Shaping a nanobody against an ArsR family regulator

The target is an ArsR family transcriptional regulator from the TACK group of archaea, possibly just one domain of it. The site is a mostly helical surface that mixes hydrophobic and charged side chains. Nothing here was measured: structures and outcomes alike are computed predictions.

Target sequence: MGFLAQWMPVPLEEIIVDLLRRRGGVVKDRELLTMLKAMLGDVSQRELIKALLKLELHDVVRVSNIKKNLRSVTLVKQEGG

Starting nanobody: EVQLQASGGGLVQAGGSLRLSCAASRSTTSLYYMGWYRQAPGKQRELVASILDSGRKFYPDSVKGRFAISRDNAENTVYLQMNSLKPEDTAVYYCNTITQDLRIFWGQGTQVTVSS

Numbering is sequential along each chain, not an antibody scheme. Replacements are always in the binder, and each variant is made from the running best, initially the starting design.

The first variant has glutamate in place of Asp53 and asparagine in place of Arg56, both in CDR2, and tyrosine in place of Leu102 in CDR3. The starting design has no reliable pose, so the old residues have no known partners. The changes are predicted to make the binder less sticky, and the pose remains uncertain.

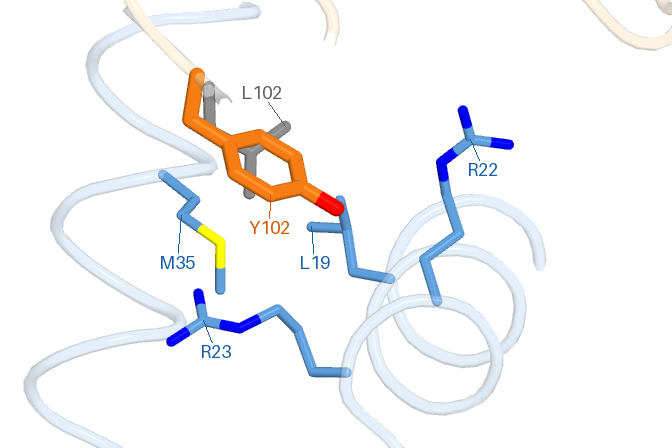
Tyrosine in place of Leu102, superposed near Leu19, Arg22, Arg23 and Met35, with the old side chain gray, the new one orange and target residues blue. Dashes in these pictures mark polar contacts in a single prediction; a bond that most other predictions lack is treated as absent in the text.

Next come tyrosine in place of Phe58 in CDR2, and valine in place of Leu102 and proline in place of Ile104 in CDR3. We'd expect weaker binding than the running best's, though neither design docks reliably enough to say why.

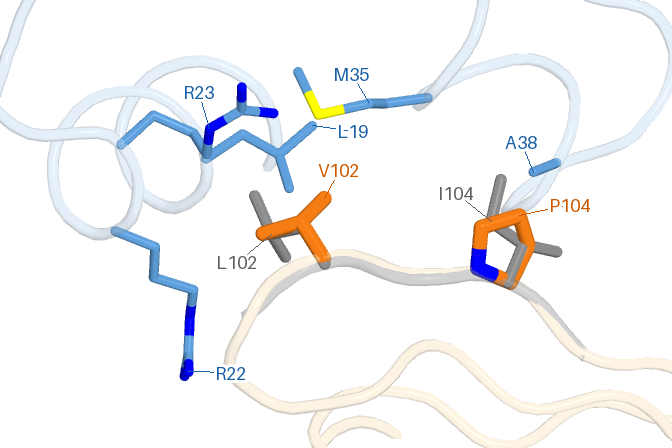
Valine at 102 and proline at 104, superposed near the target's Leu19, Met35 and Ala38.

With asparagine in place of Tyr33 in CDR1, methionine in place of Phe58 and aspartate in place of Asn96 in CDR3, predicted binding is reduced. Again there are no dependable contacts to interpret.

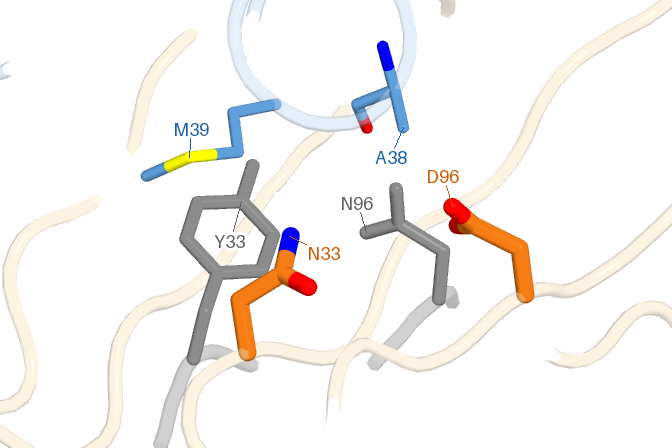
Asparagine at 33 and aspartate at 96, with the target's Ala38 and Met39.

Now consider isoleucine in place of Lys57, in CDR2. The predicted outcome is a gain of affinity, and this becomes the running best, with a pose we can read. Ile57 itself makes no consistent contact, so the interface doesn't explain the gain; an effect on the loop's shape is one possibility.

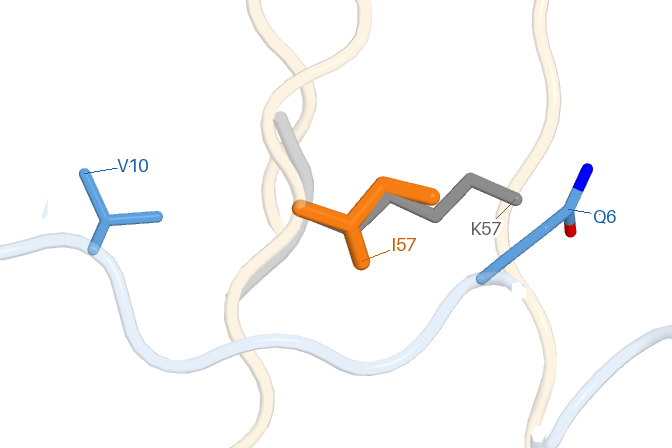
Isoleucine at 57, superposed near the target's Gln6 and Val10.

The next variant has histidine in place of Leu102, which nestles against the target's Leu19, Arg22, Arg23 and Met35. This leaves the binder less sticky in the prediction, and the pose turns uncertain. With the loops as they stand, the polar ring apparently cannot take over leucine's packing.

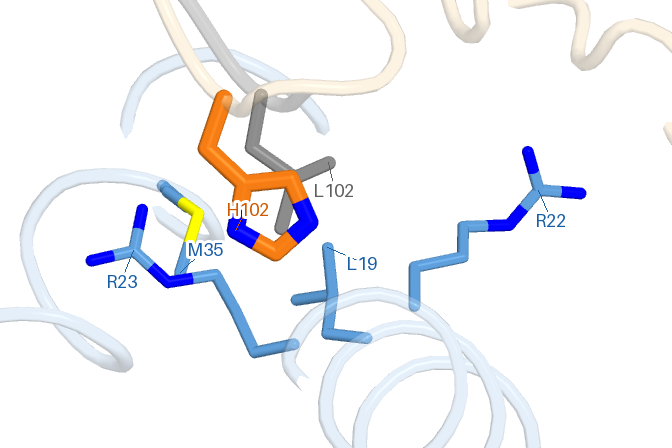
Histidine at 102, with the target's Leu19, Arg22, Arg23 and Met35.

Histidine in place of Leu102 is then joined by two CDR2 replacements: isoleucine in place of Leu52, which grazes the target's Met39, and arginine in place of Gly55, which has no regular partner. We'd expect much weaker binding. No clear pose survives, and the drop exceeds that of histidine alone, suggesting that the CDR2 pair adds to the cost here.

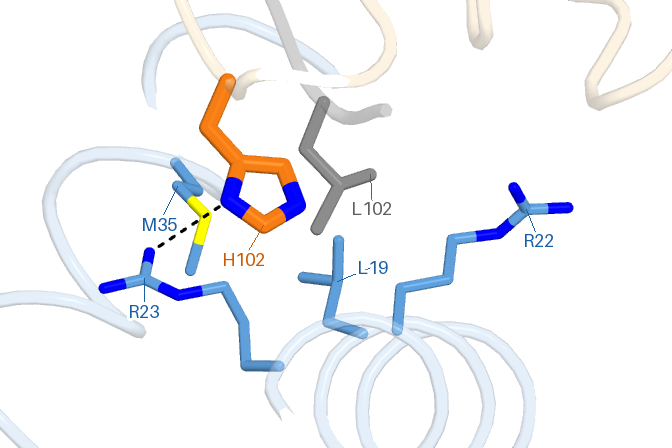
Histidine at 102 in the triple variant, with the target's Leu19, Arg22, Arg23 and Met35.

In CDR3, Gln100 hydrogen-bonds to the target's Arg22. With aspartate in place of Gln100, predicted binding is roughly maintained, and the running best stands. Asp100 forms a salt bridge with the same arginine, perhaps just exchanging one polar contact for another of similar worth.

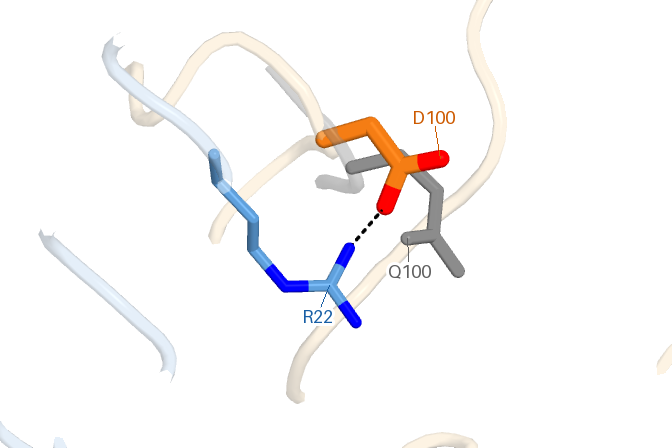
Aspartate at 100, with the target's Arg22.

Another variant has aspartate in place of Tyr33, isoleucine in place of Asp53 and tryptophan in place of Leu102. Tyr33 rests on the target's Met39 and hydrogen-bonds to the backbone of Ala38 and Met39, while Asp53 pairs with the target's Arg22. The prediction is a large loss of affinity, with no settled pose. Three contact residues change together, so none can be singled out.

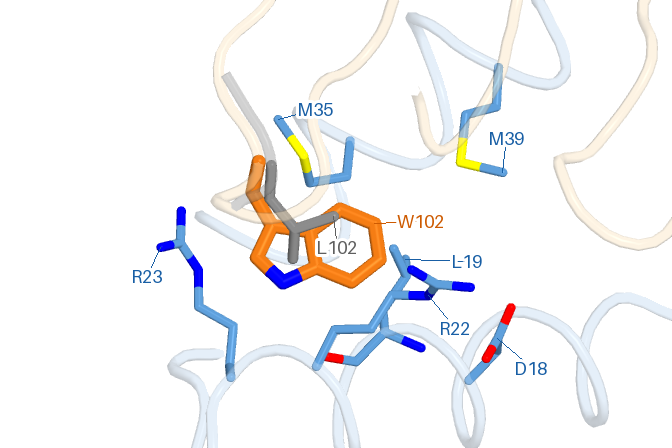
Tryptophan at 102, overlaid on the earlier pose beside the target's Leu19, Arg22, Arg23 and Met35.

Isoleucine in place of Leu52, the residue brushing the target's Met39, is now tried alone. It is predicted to make the binder far less sticky, and docking becomes unreliable. So light a contact hardly explains this; branching closer to the backbone may disturb CDR2 in this version of the binder.

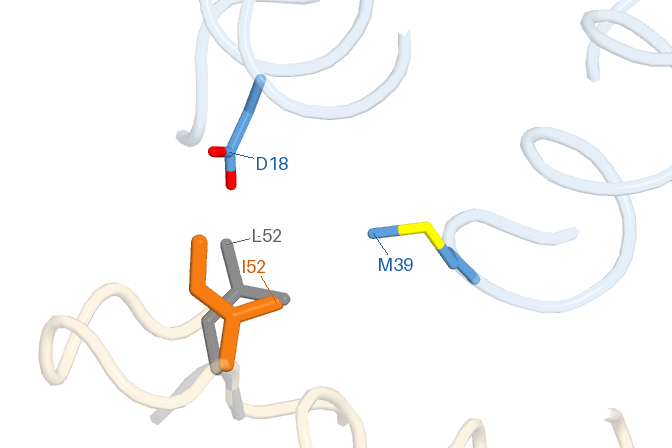
Isoleucine at 52, overlaid on the earlier pose beside the target's Asp18 and Met39.

Next are tyrosine in place of Arg56, valine in place of Tyr59 and tryptophan in place of Asn96. Arg56 forms a salt bridge with the target's Glu14, Tyr59 in CDR2 has no steady partner, and Asn96 hydrogen-bonds to the target backbone at Ala38. We'd expect binding far below the running best's. The pose is unresolved, plausibly because two polar contacts give way to bulky rings.

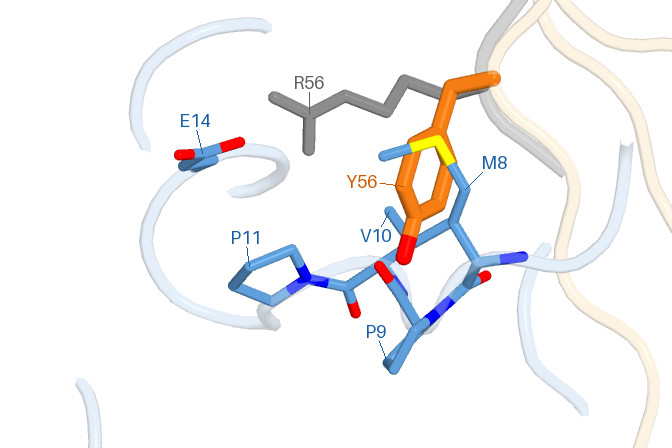
Tyrosine at 56, overlaid on the earlier pose beside the target's Pro11 and Glu14.

With glutamate in place of Leu102, whose neighbors include the target's Arg22 and Arg23, predicted binding is sharply reduced and the pose is lost. An acid might seem suited to two arginines, but the spot also holds Leu19 and Met35, and burying a carboxylate against them is probably costly.

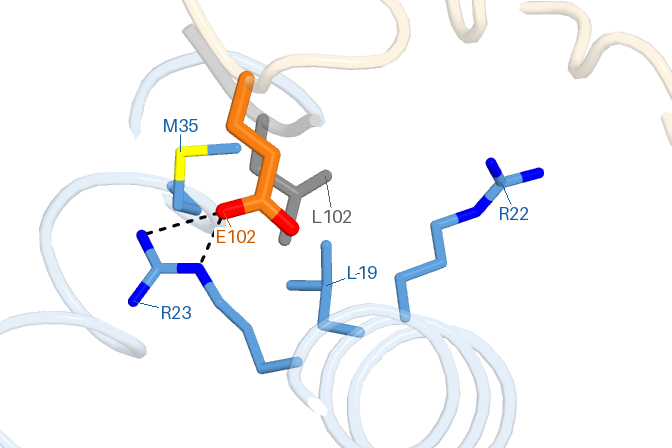
Glutamate at 102, with the target's Leu19, Arg22, Arg23 and Met35.

The following variant has arginine in place of Tyr32, phenylalanine in place of Ile57 and glutamine in place of Leu102. Tyr32, in CDR1, lies against the target's Asp18, Leu19, Arg22 and Met39 and hydrogen-bonds to Asp18. A large loss of affinity is predicted, without a trustworthy pose. Making two central packing residues polar is a likely cause.

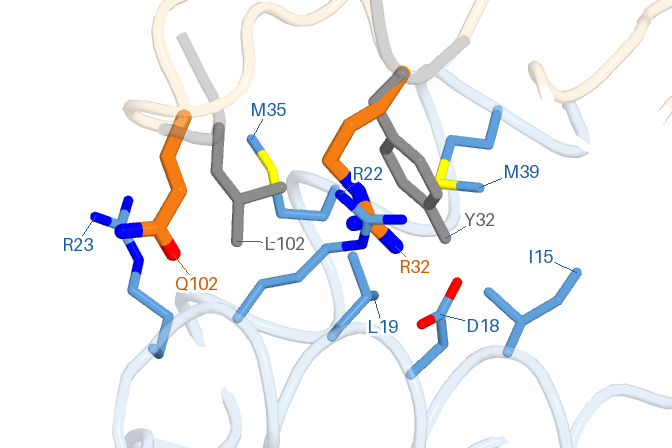
Arginine at 32 and glutamine at 102, overlaid on the earlier pose beside the target's Asp18, Leu19, Arg22 and Met35.

Then come glycine in place of Tyr32, serine in place of Asp53 and valine in place of Ile104, which leans on the target's Met35 and Ala38. The modelled binder is much less sticky and no longer docks clearly. Every side chain shrinks, and the aromatic packing and a salt bridge to Arg22 disappear together, which may be too much to lose.

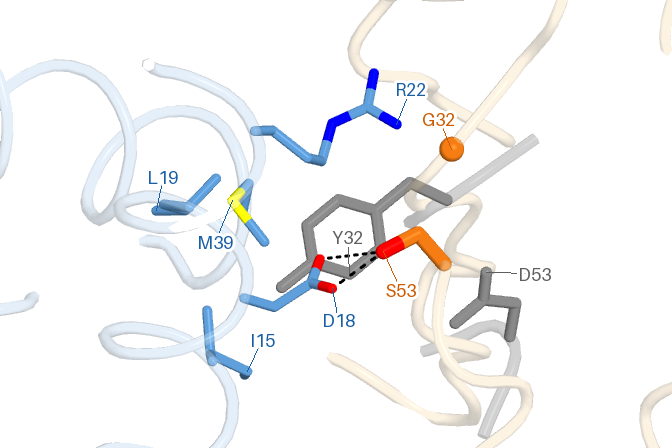
Glycine at 32 and serine at 53, with the target's Asp18, Leu19, Arg22 and Met39.

Around the target's Ala38 and Met39, we now have phenylalanine in place of Tyr33, phenylalanine in place of Leu52 and aspartate in place of Asn96. We'd expect binding on par with the running best's, so these are not kept. Phe52 reaches the target's Ile15, Met39 and Leu40, and Phe33 still rests on Met39. However, the hydrogen bonds from 33 and 96 vanish, as does the packing of the binder's Tyr32 on Leu19 and Ile98 on Met35. Gains and losses seem to cancel.

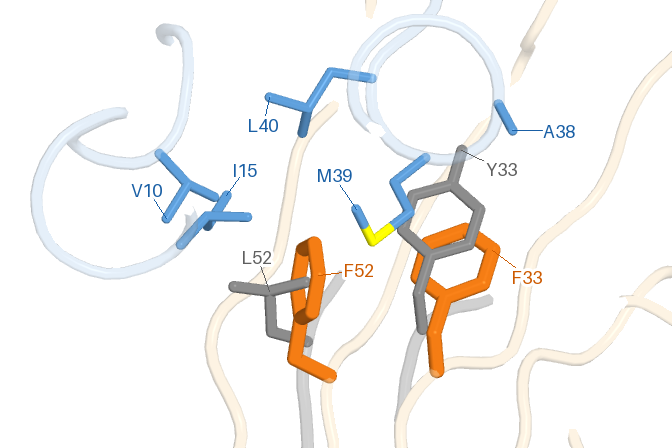
Phenylalanines at 33 and 52, with the target's Ile15, Ala38, Met39 and Leu40.

With leucine in place of Tyr32, arginine in place of Tyr33 and arginine in place of Ile57, both CDR1 rings on the target's Met39 are exchanged. Predicted binding is greatly reduced, with no definite pose. Leucine may be a poor substitute for a flat ring at 32, though either arginine could contribute.

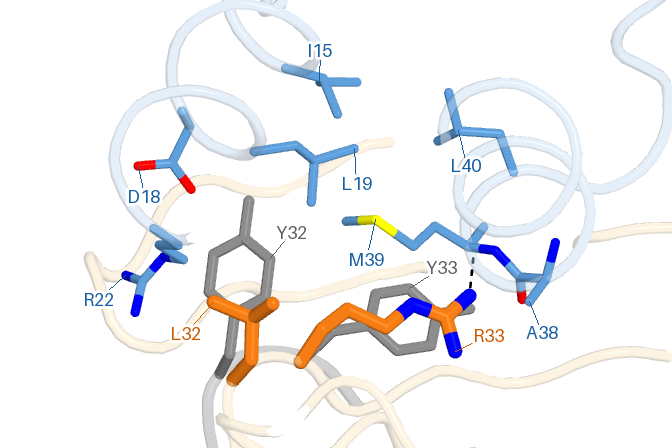
Leucine at 32 and arginine at 33, with the target's Asp18, Leu19, Ala38 and Met39.

The same tyrosines change again, with asparagine in place of Tyr32 and methionine in place of Tyr33, alongside glutamine in place of Asp53, a partner of the target's Arg22. The forecast is a large loss of affinity, and the pose is again uncertain. Every variant so far without a ring at 32 has fared badly, though always with other replacements present.

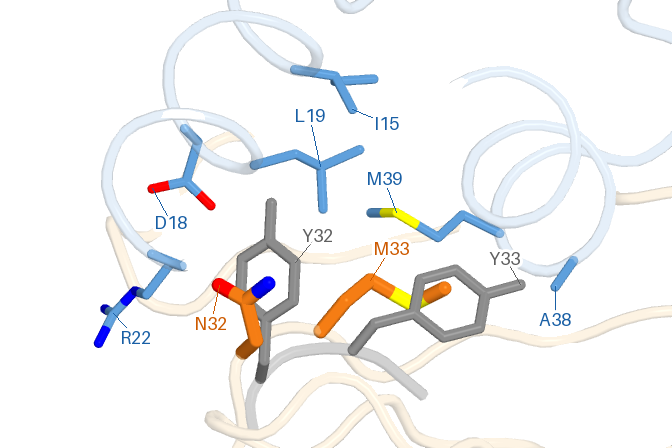
Asparagine at 32 and methionine at 33, with the target's Asp18, Leu19, Arg22 and Met39.

A CDR3 variant combines aspartate in place of Gln100, proline in place of Leu102 and asparagine in place of Arg103, which has no lasting target contact. The binder is predicted to be stickier, and all three enter the running best. Asp100 pairs with the target's Arg22. Pro102 packs against Arg22, Arg23 and Met35 and makes a backbone hydrogen bond to Arg23, which Asn103 also brushes. Since aspartate alone changed little, the gain may come from proline stiffening the loop or from removing a positive charge near the target's arginines.

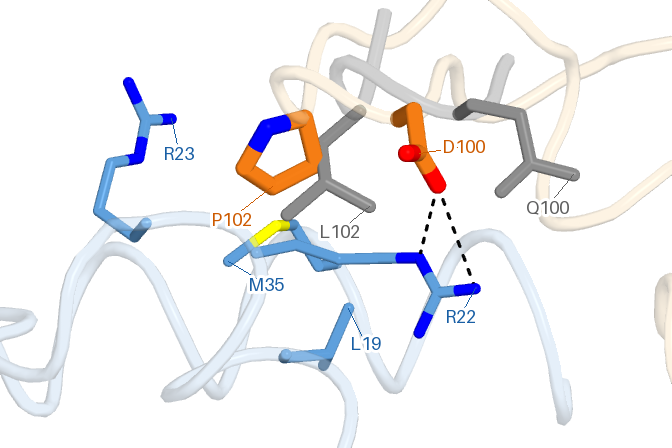
Proline at 102 and aspartate at 100, with the target's Leu19, Arg22, Arg23 and Met35.

On this background come arginine in place of Ser30 in CDR1, isoleucine in place of Leu52 and arginine in place of Gly55. Of the old residues, only Leu52 touches the target, lightly, at Ile15 and Met39. We'd expect stronger binding, and this becomes the running best. Ile52 now packs against Met39, while neither new arginine finds a steady partner. The binder's Arg56 gains a salt bridge to Asp18, although its Asp53 nears that same acid and its Phe58 leaves Pro11. Isoleucine at 52 was costly earlier, so its effect evidently depends on the surrounding residues.

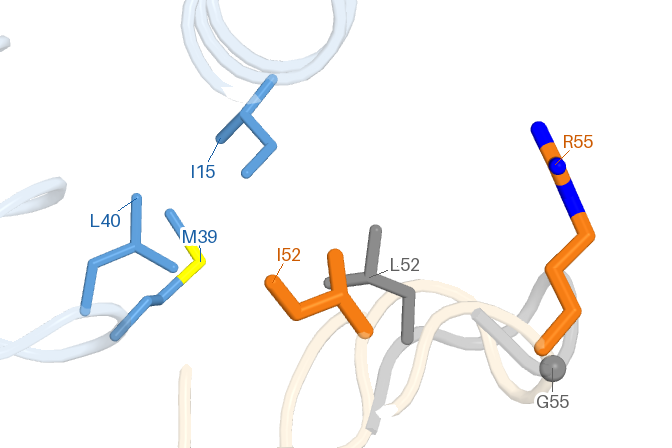
Isoleucine at 52 and arginine at 55, with the target's Ile15, Met39 and Leu40.

Next we have phenylalanine in place of Tyr32, glycine in place of Tyr33 and histidine in place of Pro102. Tyr32 and Pro102 hold the contacts already described, while Tyr33 lies on the target's Ala38 and Met39 and hydrogen-bonds to the Ala38 backbone. Predicted binding is enhanced, and all three are kept. Phe32 gives up the hydrogen bond to Asp18 but extends its packing to Ile15, and Gly33 just skims Met39. His102 sits against the target's Leu19, Arg23, Val27, Glu31 and Met35, hydrogen-bonding to Glu31 and the Leu19 backbone.

Elsewhere, the binder's Ser50 packs on Met39, Phe58 meets Ile15, and Asp53 moves clear of Asp18. Against that, its Arg56 loses Glu14 and nears the like-charged Arg22, and its Tyr37 loses a hydrogen bond to the Gly41 backbone. Removing the ring at 33 may let the binder reseat so that histidine, unhelpful before, finds partners, but no replacement is isolated here.

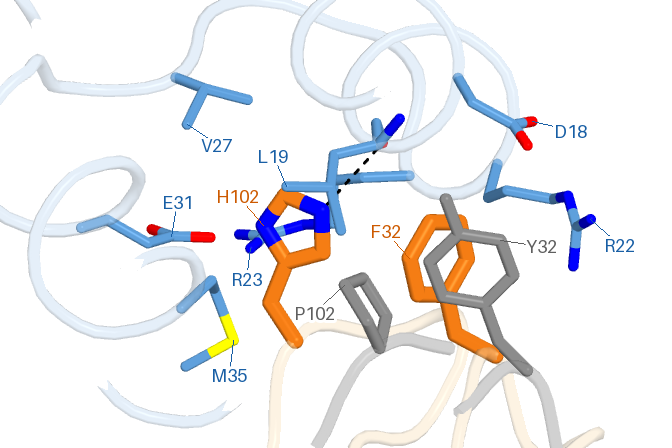
Histidine at 102 and phenylalanine at 32, with the target's Asp18, Leu19, Arg22, Glu31 and Met35.

That variant is the best overall, with a confidently modelled interface and far stronger predicted binding than the start. It differs from the start by Arg30, Phe32, Gly33, Ile52, Arg55, Ile57, Asp100, His102 and Asn103.

Final sequence: EVQLQASGGGLVQAGGSLRLSCAASRSTTRLFGMGWYRQAPGKQRELVASIIDSRRIFYPDSVKGRFAISRDNAENTVYLQMNSLKPEDTAVYYCNTITDDHNIFWGQGTQVTVSS

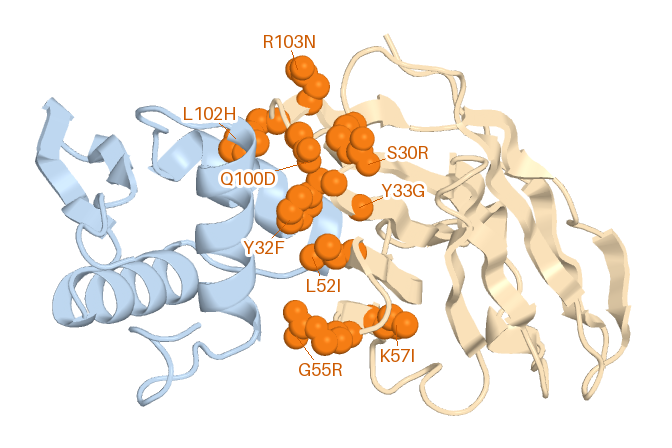
The final complex, with the target pale blue, the binder pale orange and side chains that differ from the start as orange spheres.

The predictions favor a binder that covers the target's hydrophobic patch: an aromatic ring at 32 over Ile15, Leu19 and Met39, isoleucines at 98 and 104 over Met35 and Ala38, and nonpolar side chains at 47, 52 and 58 around Ile15, Met39 and Leu40. The binder's Tyr37, Ser50 and Asn96 add hydrogen bonds to the target backbone from Lys37 to Met39. At the rim, the favored design matches charges, with Arg55 against the target's Glu14, Arg56 against Asp18 and Asp100 against Arg22. Position 102 needs to pack against Arg23 and Met35, as leucine, proline and, in the right setting, histidine do.

The predictions argue against an acid at 102 and, less directly, against losing the ring at 32 or the aspartate at 53. They also caution against judging a replacement out of context, since isoleucine at 52 and histidine at 102 each lower predicted affinity alone, yet both belong to the best design.